# Fitting an antibody Fv to the mixed surface of Rof

The site on the transcriptional antiterminator Rof from Hydrogenovibrio posed a problem of mixed chemistry. Acidic, basic and nonpolar side chains lay close together on a helix and the neighbouring strands and loops. Covering such a surface means burying its greasy parts while compensating any polar groups that lose their water.

Target sequence: MSISCHLYDQFEIAIMKHQQVKLSFHANKPDFVGHLKDLRTREGKEFVITESGDEICLDDVTDITVV

Starting Fv: VH: QVQLPESGPRLVKPSETLSLTCSVSGELDSDGSYRWTWIRQHPGKGLEWIGNIRQSGKTHYSPSLKTRLTISIDTSKNQFYLRLNSATAADTAVYYCARIIFIFLEGQYYYSGMDVWGQGTTVTVSS VL: DIVMTQSPLSLPVTPGEPASISCRSSQSLLDSKGNLFLDWYLQKPGQSPQLLIYLASNRASGVPDRFSGSGSGTYFTLKISRVEAEDVGVYYCMQRLHYPFTFGQGTKVEIK

This is the structural model for those sequences.
């Protein structure tokens, strides 16, 4: 399941501009707040890498907001 | 200002590879935020998005062309390229390159539409 | 793929009169933040396309204020308050919310 190109673009911009973001998820998981450092493709899926090194699958993200 | 001349052979034989170059001049992408885009226009018809590429080399391709399509970039020459394998008459079109940039709108960054276009180059696929 | 449908496909106009072009998308172009990912382009005769309107309603740099865009969800309108002779050409809407980016079929505006 791929995300919209606009949502993907927001991740790219947040990384390039080193913005603090809030990520919201499906199924009422707690929000993530922090910085992102990279995007990676693995097995046809897109992942964002947080500054702490955690991987988050973009399919799980419903929203990204600069905070 | 930014100019994006397209170049390459104007006649391509069926089954051969269509190869085009977009040369970027003027304003340079110092922070890597630009996207470079290929679009084509079939005779007497509308516009079709082919794909885009970033300074990093990351690409997104039109699914209908993906199996035959390569878009690449040479940042040292400020050029990006279109390669379309196994050409057919259906690939006859005017090919454009275009730029997408960041815009700042209401406190957020967005990618723009295609704000600068090349002049276009006509490619005919015929025996 | 998101299908973009323009109406009318041909629009003869009289200079000085208003003109309106519509564009309908097969899916909503609204993102979670309320932005509409619909752009308008004009291709004047013998020229490359040029950006007129981005994100449904924002005029690109250098575009005269007689051009305005509006829309909601799946229905979008480009208006020219008073058509001028240099406004002839083919107008395209394009969505960029989802890959692949897709264009409408075009609306040819010409002086009658």
């Amino acid at each position: 399941m791929s995300i919209s190109c606009h949502l993907y673009d927001q991740f790219e911009i947040a990384i390039m501009k080193h913005q603090q973001v809030k990520l919201s998820f499906h199924a009422n998981k707690p929000d993530f707040v922090g910085h992102l450092k990279d995007l990676r493709t693995r097995e046809g899926k897109e992942f964002v890498i947080t500054e702490s090194g955690d991987e988050i699958c973009l399919d799980d993200v419903t929203d990204i907001t600069v905070v | 200002q930014v100019q994006l001349p397209e170049s390459g052979p104007r006649l391509v034989k069926p089954s051969e590879t269509l190869s085009l170059t977009c040369s970027v001049s003027g304003e340079l992408d110092s922070d890597g935020s630009y996207r470079w885009t290929w679009i084509r226009q079939h005779p007497g018809k509308g516009l079709e998005w082919i794909g885009n590429i970033r300074q990093s080399g990351k690409t997104h391709y039109s699914p209908s062309l993906k199996t035959r399509l390569t878009i690449s970039i040479d940042t040292s020459k400020n050029q990006f390229y279109l390669r379309l394998n196994s050409a057919t008459a259906a690939d006859t079109a005017v090919y454009y390159c275009a730029r997408i940039i960041f815009i700042f709108l209401e406190g957020q960054y967005y990618y723009s539409g295609m704000d600068v276009w090349g002049q276009g180059t006509t490619v005919t696929v015929s025996s | 793929d998101i299908v973009m449908t323009q109406s009318p496909l041909s629009l003869p106009v009289t200079p000085g009169e208003p003109a309106s072009i519509s564009c309908r998308s097969s899916q909503s172009l609204l993102d979670s933040k309320g932005n509409l990912f619909l752009d308008w382009y004009l291709q004047k005769p013998g020229q490359s396309p040029q950006l007129l309107i981005y994100l449904a309603s924002n005029r690109a740099s250098g575009v005269p204020d007689r051009f305005s865009g509006s829309g909601s969800g799946t229905y979008f309108t480009l208006k020219i308050s008073r058509v001028e002779a240099e406004d002839v050409g083919v107008y395209y809407c394009m969505q960029r919310l989802h890959y692949p980016f897709t264009f409408g079929q075009g609306t040819k505006v010409e002086i009658k």

All structures and binding changes described here were computed, and none was checked by experiment. Numbering is sequential along each chain and follows no antibody scheme. Binder residues are marked VH or VL. Each round was built on the reference, the best design up to that point.

## 1. VH F102S and VL R96F

Serine replaced VH Phe102 in CDR-H3, and phenylalanine replaced VL Arg96 in CDR-L3. The starting Fv could not be placed reliably on Rof, so neither old residue had known contacts. Binding was expected to be weaker than the reference's. The variant also lacked a dependable pose, leaving the cause unknown.

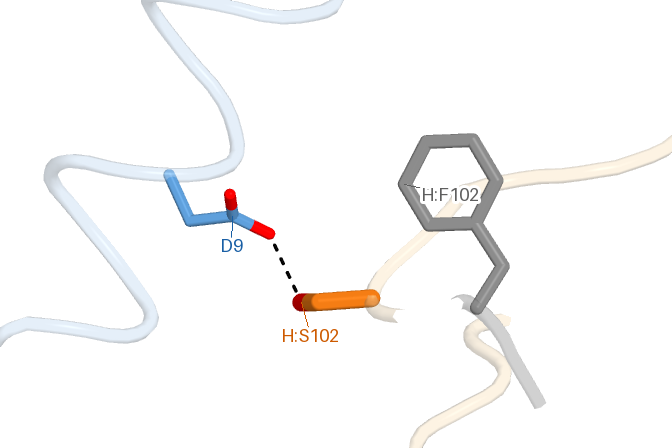
VH F102S is shown near target Asp9, with the old binder laid onto the new pose, the old side chain gray, the new one orange and the target residue blue. These views use one predicted model apiece and draw its polar contacts as dashes; the discussion ignores those that don't recur across predictions.

## 2. VH S33N and VH F102D

VH Ser33 in CDR-H1 became asparagine and VH Phe102 became aspartate, neither having a defined partner beforehand. Judged against the reference, the predicted hold on the target was looser. Trading a ring for a charge may have removed useful nonpolar surface, but no trustworthy complex supported that reading.

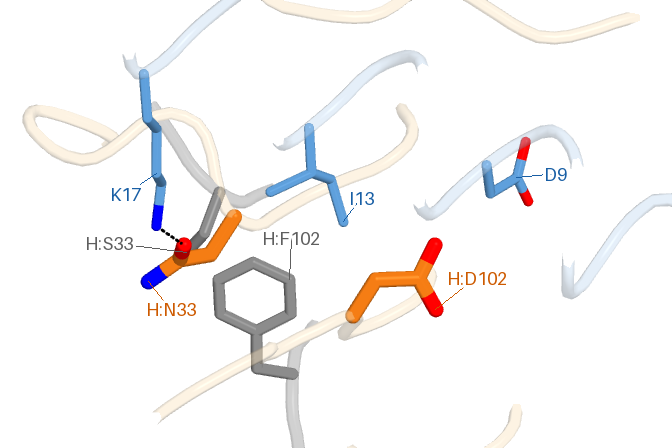
VH F102D and S33N appear with target Asp9, Ile13 and Lys17, the old binder overlaid on the new pose.

## 3. VH Y109D and VL R96T

VH Tyr109 in CDR-H3 became aspartate and VL Arg96 became threonine, making the loops more negative at positions with unknown contacts. The computed effect on affinity was detrimental. The binding mode remained uncertain and offered no explanation.

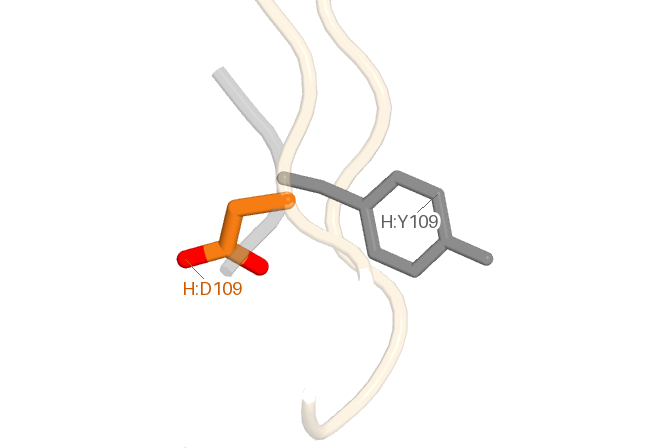
VH Y109D is shown with the old binder overlaid on the new pose and no target residue near enough to draw.

## 4. VH Y109R and VL Y99L

Two tyrosines without assigned partners were replaced, VH Tyr109 by arginine and VL Tyr99 in CDR-L3 by leucine. This variant was predicted to bind more weakly than the reference. It had no reliable placement either, though neither charge at VH position 109 had helped in the pairings tried.

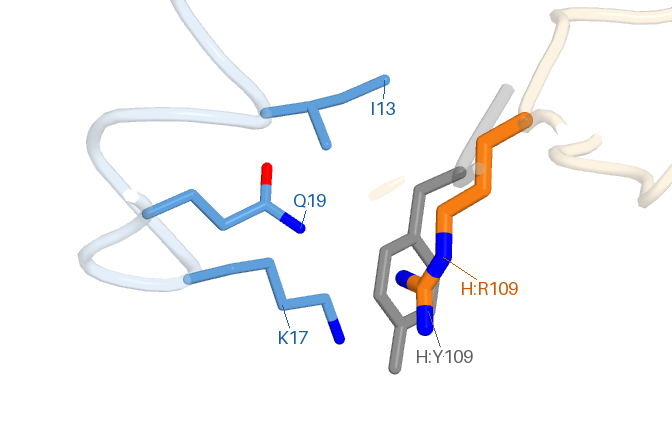
VH Y109R appears with target Ile13, Lys17 and Gln19.

## 5. VH G32N and VH Y110R

VH Gly32 in CDR-H1 became asparagine, and VH Tyr110 in CDR-H3 became arginine. What either originally touched was unknown. The modelled hold was neither firmer nor looser than the reference's. No clear interface emerged, and the pair was set aside.

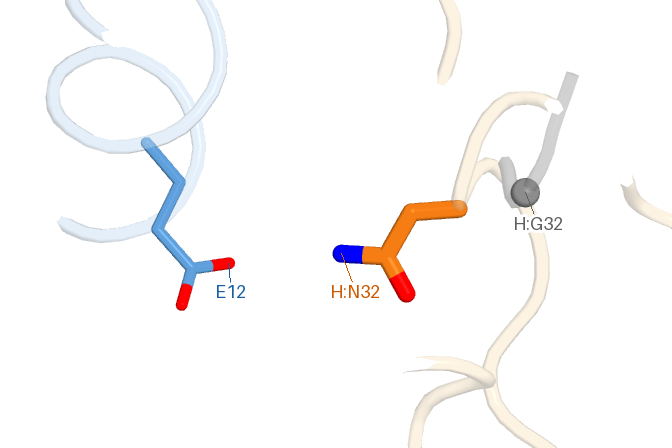
VH G32N appears with target Glu12, the old binder overlaid on the new pose.

## 6. VH G32D and VH Y109D

Aspartate replaced both VH Gly32 and VH Tyr109, whose contacts were still undefined. Essentially no effect on affinity was predicted, and the reference stayed. Y109D had fared worse alongside VL R96T, suggesting that the accompanying substitution mattered, but there was no credible pose to show how.

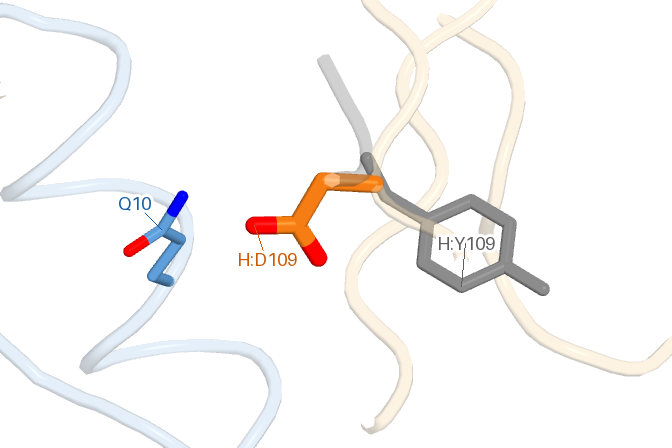
VH Y109D appears with target Gln10, the old binder overlaid on the new pose.

## 7. VH F102S and VH Y111R

Two CDR-H3 rings with unknown contacts were removed, VH Phe102 for serine and VH Tyr111 for arginine. Binding was expected to be on par with the reference's, and neither change was kept. With both complexes uncertain, the tie said little about the value of these rings.

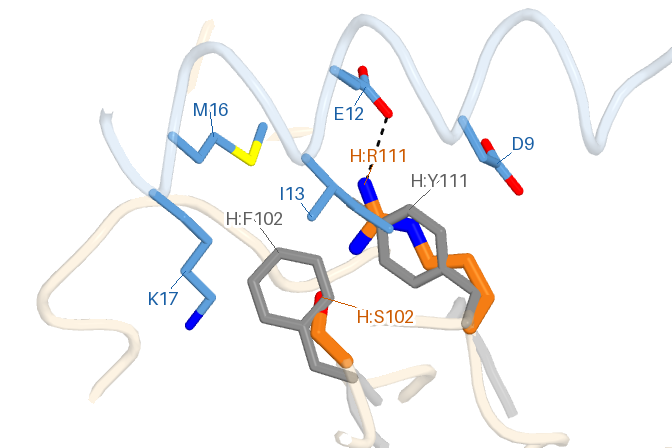
VH Y111R and F102S appear with target Asp9, Glu12, Ile13, Met16 and Lys17.

## 8. VH D31H and VH K58V

VH Asp31 in CDR-H1 became histidine, and VH Lys58 in CDR-H2 became valine. Neither charge had an identifiable partner. Against the reference, the computed hold was looser. The variant's placement was too uncertain to supply a reason.

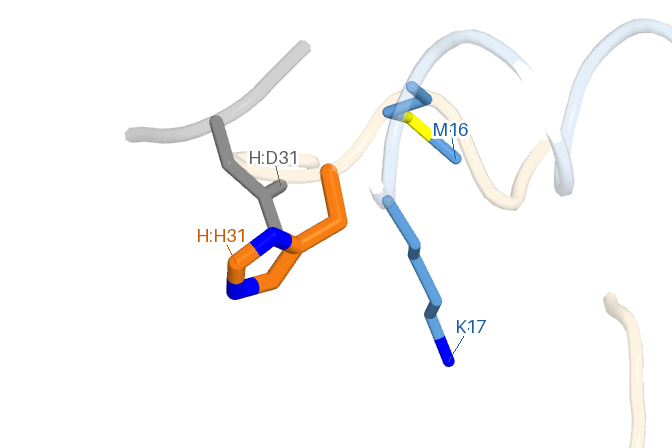
VH D31H appears with target Met16 and Lys17.

## 9. VH Y109W and VL Y99W

Tryptophan replaced VH Tyr109 and VL Tyr99, neither of which had established contacts. The predicted effect on affinity was beneficial, and the variant became the reference.

The Fv now adopted an interpretable pose. VH Trp109 lay against target Ile13 and Lys17, while VL Trp99 rested on target Cys5 and Tyr8. The larger indole rings probably covered more nonpolar surface at both ends of the helix, including the lysine's hydrocarbon stem. Their separate contributions could not be distinguished.

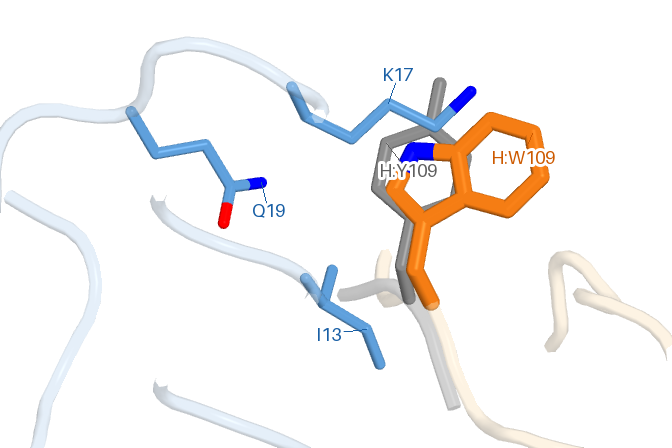
VH Y109W appears with target Ile13, Lys17 and Gln19.

## 10. VH Y110S and VL R96K

VH Tyr110, which leaned on target His6, became serine. VL Arg96, which grazed target Cys5 and His6, became lysine. Predicted binding was about level with the reference's, so the reference stood.

VH Ser110 only brushed His6, as VL Lys96 did Cys5. In a shifted pose, VH Arg54 paired with target Asp9 and VH Lys58 engaged target Tyr8. Meanwhile VH Phe102 left target Met16 and Lys17, and VH Tyr111 lost its hydrogen bond to target Glu12. Gains and losses may have cancelled.

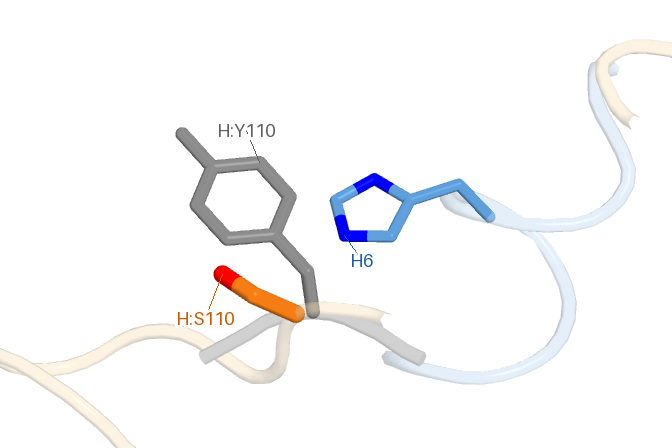
VH Y110S appears with target His6, the old binder overlaid on the new pose.

## 11. VH R54G and VL L97E

VH Arg54 in CDR-H2, salt-bridged to target Glu12, became glycine. Glutamate replaced VL Leu97, which sat against target Ser4 and made backbone-to-backbone hydrogen bonds with target Cys5 and His6. The modelled hold was firmer than the reference's, and both substitutions were carried forward.

VL Glu97 hydrogen-bonded to Ser4 and kept the Cys5 backbone bond, while VH Gly54 scarcely reached Glu12. The pose shifted, bringing VH Ser56 to target Glu12, VH Ser33 to target Ile13 and the VH Gly32 backbone to target Lys17. VH Phe102 and Tyr111 lost the same contacts as in round 10. A polar partner for the serine hydroxyl, together with the room freed by removing arginine, plausibly outweighed the lost salt bridge.

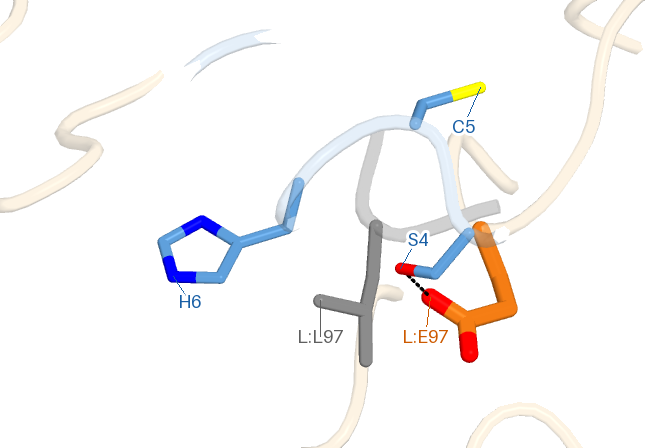
VL L97E appears with target Ser4, Cys5 and His6.

## 12. VH Q108R and VH W109F

Arginine replaced VH Gln108, which hydrogen-bonded to target Asp63 and the Ile64 backbone. Phenylalanine replaced VH Trp109, which covered target Ile13 and Lys17 and hydrogen-bonded to target Gln19 and, through its backbone, Gln10. The computed effect on affinity was detrimental.

VH Arg108 found no steady partner. VH Phe109 touched Gln10 and Ile13 but lost Lys17 and both hydrogen bonds. Backbone bonds from VH Gly32 to target Lys17 and VH Gly107 to target Val66 also disappeared. A smaller ring without the indole NH may have anchored CDR-H3 less well, although neither substitution was tested alone.

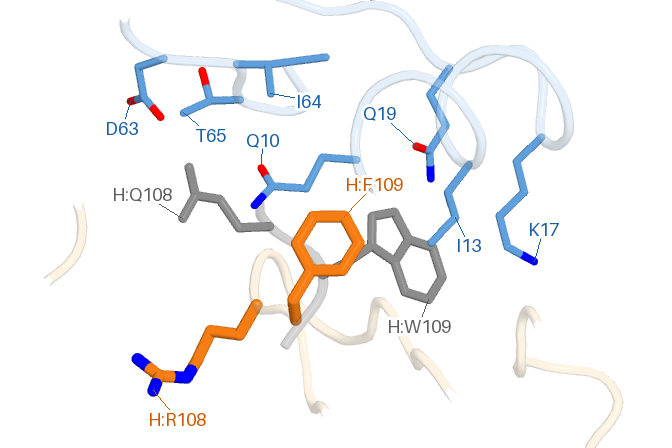
VH W109F and Q108R appear with target Gln10, Ile13, Lys17, Gln19, Asp63, Ile64 and Thr65.

## 13. VH K58T and VH W109Y

Threonine replaced VH Lys58, which lay along target Glu12, formed a salt bridge with target Asp38 and bonded to the target's Leu39 backbone. VH Trp109, seated by target Ile13, Lys17 and Gln19, reverted to tyrosine. Binding was expected to be far weaker than the reference's.

The Fv could no longer be placed with confidence. Threonine lacks lysine's reach and charge, and tyrosine has a smaller ring than tryptophan, so two anchors were probably weakened at once.

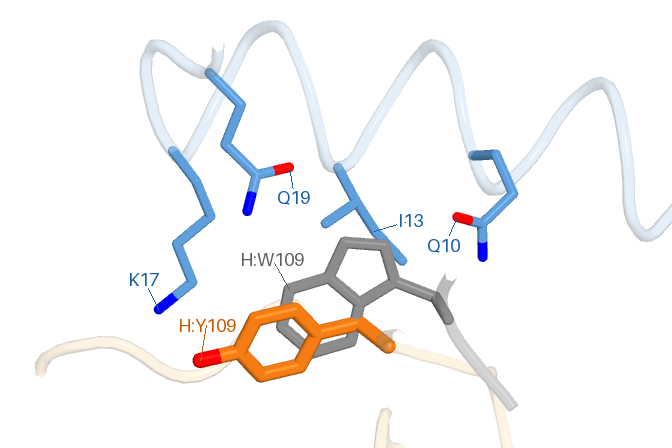
VH W109Y appears with target Gln10, Ile13, Lys17 and Gln19.

## 14. VH S33Y and VL E97L

VH Ser33, in contact with target Ile13, became tyrosine. VL Glu97, bonded to target Ser4 and the Cys5 backbone, reverted to leucine. Judged against the reference, the predicted hold was looser.

VH Tyr33 spread over target Glu12, Ile13 and Met16 and hydrogen-bonded to Glu12. VL Leu97 kept the backbone bond but merely rested against Ser4. Despite some added packing elsewhere, VH Gly32, Gly107 and Gln108 lost their bonds to target Lys17, Val66 and Asp63, respectively. The extra surface apparently did not repay the lost hydrogen bonds.

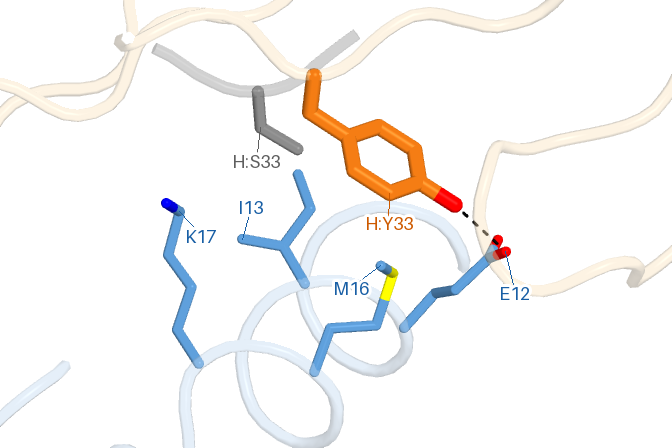
VH S33Y appears with target Glu12, Ile13, Met16 and Lys17.

## 15. VH G107V and VL W99D

Valine replaced VH Gly107, whose backbone paired with that of target Val66. Aspartate replaced VL Trp99, which covered target Cys5 and Tyr8. The predicted effect on affinity was severely detrimental.

No reliable pose survived. Branched valine may have disfavoured the loop shape that glycine allowed, and aspartate would have put a charge against a largely nonpolar patch. Either could have driven the loss.

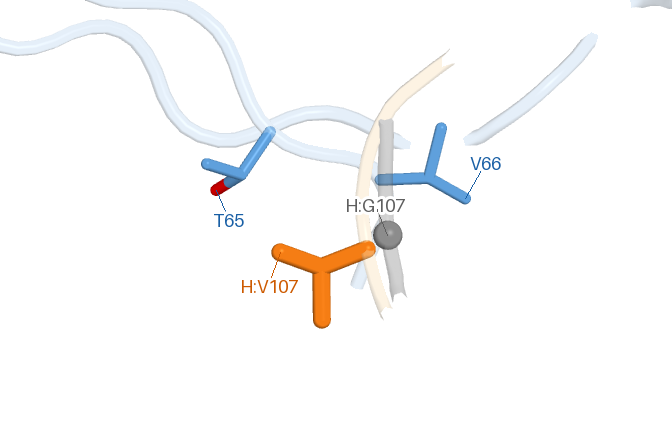
VH G107V appears with target Thr65 and Val66.

## 16. VH G32A and VH Q108R

VH Gly32, whose backbone bonded to target Lys17, became alanine. VH Gln108, bonded to target Asp63 and the Ile64 backbone, became arginine. Binding was expected to be far stronger than the reference's, and this variant took its place.

VH Arg108 formed a salt bridge with Asp63 and lay along target Thr65, and VL Lys33 also met Asp63. VH Ala32 only skimmed Lys17. Charge pairing was a plausible source of the gain, though alanine may also have stiffened CDR-H1. The same arginine had found no partner beside VH Phe109 in round 12, so it may have needed VH Trp109 to position it.

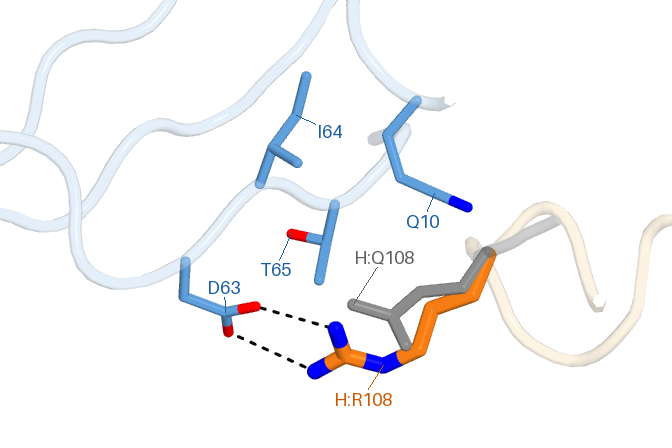
VH Q108R appears with target Gln10, Asp63, Ile64 and Thr65.

## 17. VL E97L and VL H98L

Leucine replaced both VL Glu97, bonded to target Ser4 and the Cys5 backbone, and VL His98, bonded to the backbone of target Ser2. The modelled hold was looser than the reference's.

VL Leu97 retained only the backbone bond, and VL Leu98 made glancing contact with target Ser2 through Cys5. VL Arg96 lost its salt bridge with target Asp9, although VH Arg108 gained a bond to the target's Ile64 backbone. The serine-rich loop seemed to prefer hydrogen-bonding side chains.

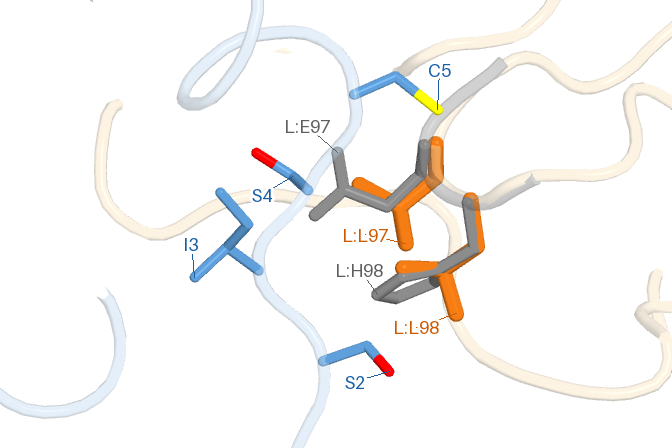
VL H98L and E97L appear with target Ser2, Ile3, Ser4 and Cys5.

## The resulting design

The best design came from round 16 and carried VH G32A, R54G, Q108R and Y109W with VL L97E and Y99W. It was predicted to bind far better than the start, with moderate confidence in the modelled interface.

Final Fv: VH: QVQLPESGPRLVKPSETLSLTCSVSGELDSDASYRWTWIRQHPGKGLEWIGNIGQSGKTHYSPSLKTRLTISIDTSKNQFYLRLNSATAADTAVYYCARIIFIFLEGRWYYSGMDVWGQGTTVTVSS VL: DIVMTQSPLSLPVTPGEPASISCRSSQSLLDSKGNLFLDWYLQKPGQSPQLLIYLASNRASGVPDRFSGSGSGTYFTLKISRVEAEDVGVYYCMQREHWPFTFGQGTKVEIK

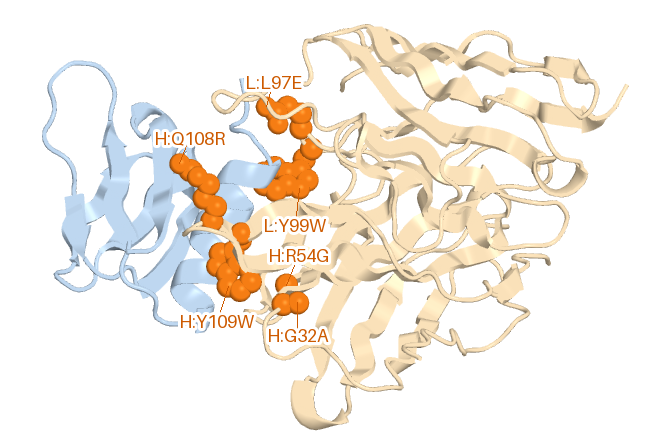
The whole final complex is shown with the target pale blue, the binder pale orange and the side chains that differ from the start as orange spheres.

## What Rof wanted from a binder

Substitutions always came in pairs, so preferences at single positions remained inferences. The predictions favored tryptophan at both ends of the target helix, at VH 109 over Ile13 and Lys17 and at VL 99 over Cys5 and Tyr8. VH Phe102 and Phe104 and VL Phe37 and Phe101 added aromatic packing.

The target's acids were met by long, positive side chains: VH Arg35 at Asp9 and Glu12, VL Arg96 at Asp9, VH Lys58 at Asp38, and VH Arg108 with VL Lys33 at Asp63. Its N-terminal loop suited the hydrogen-bonding VL Glu97 and His98. Small residues were favored at VH 33, 54 and 107, with VH Gly107 pairing its backbone to target Val66.

The predictions argued against smaller rings at VH 109, a charge at VL 99, a short neutral residue at VH 58, leucine at VL 97 and 98, and added bulk that gained local contact at the expense of hydrogen bonds elsewhere.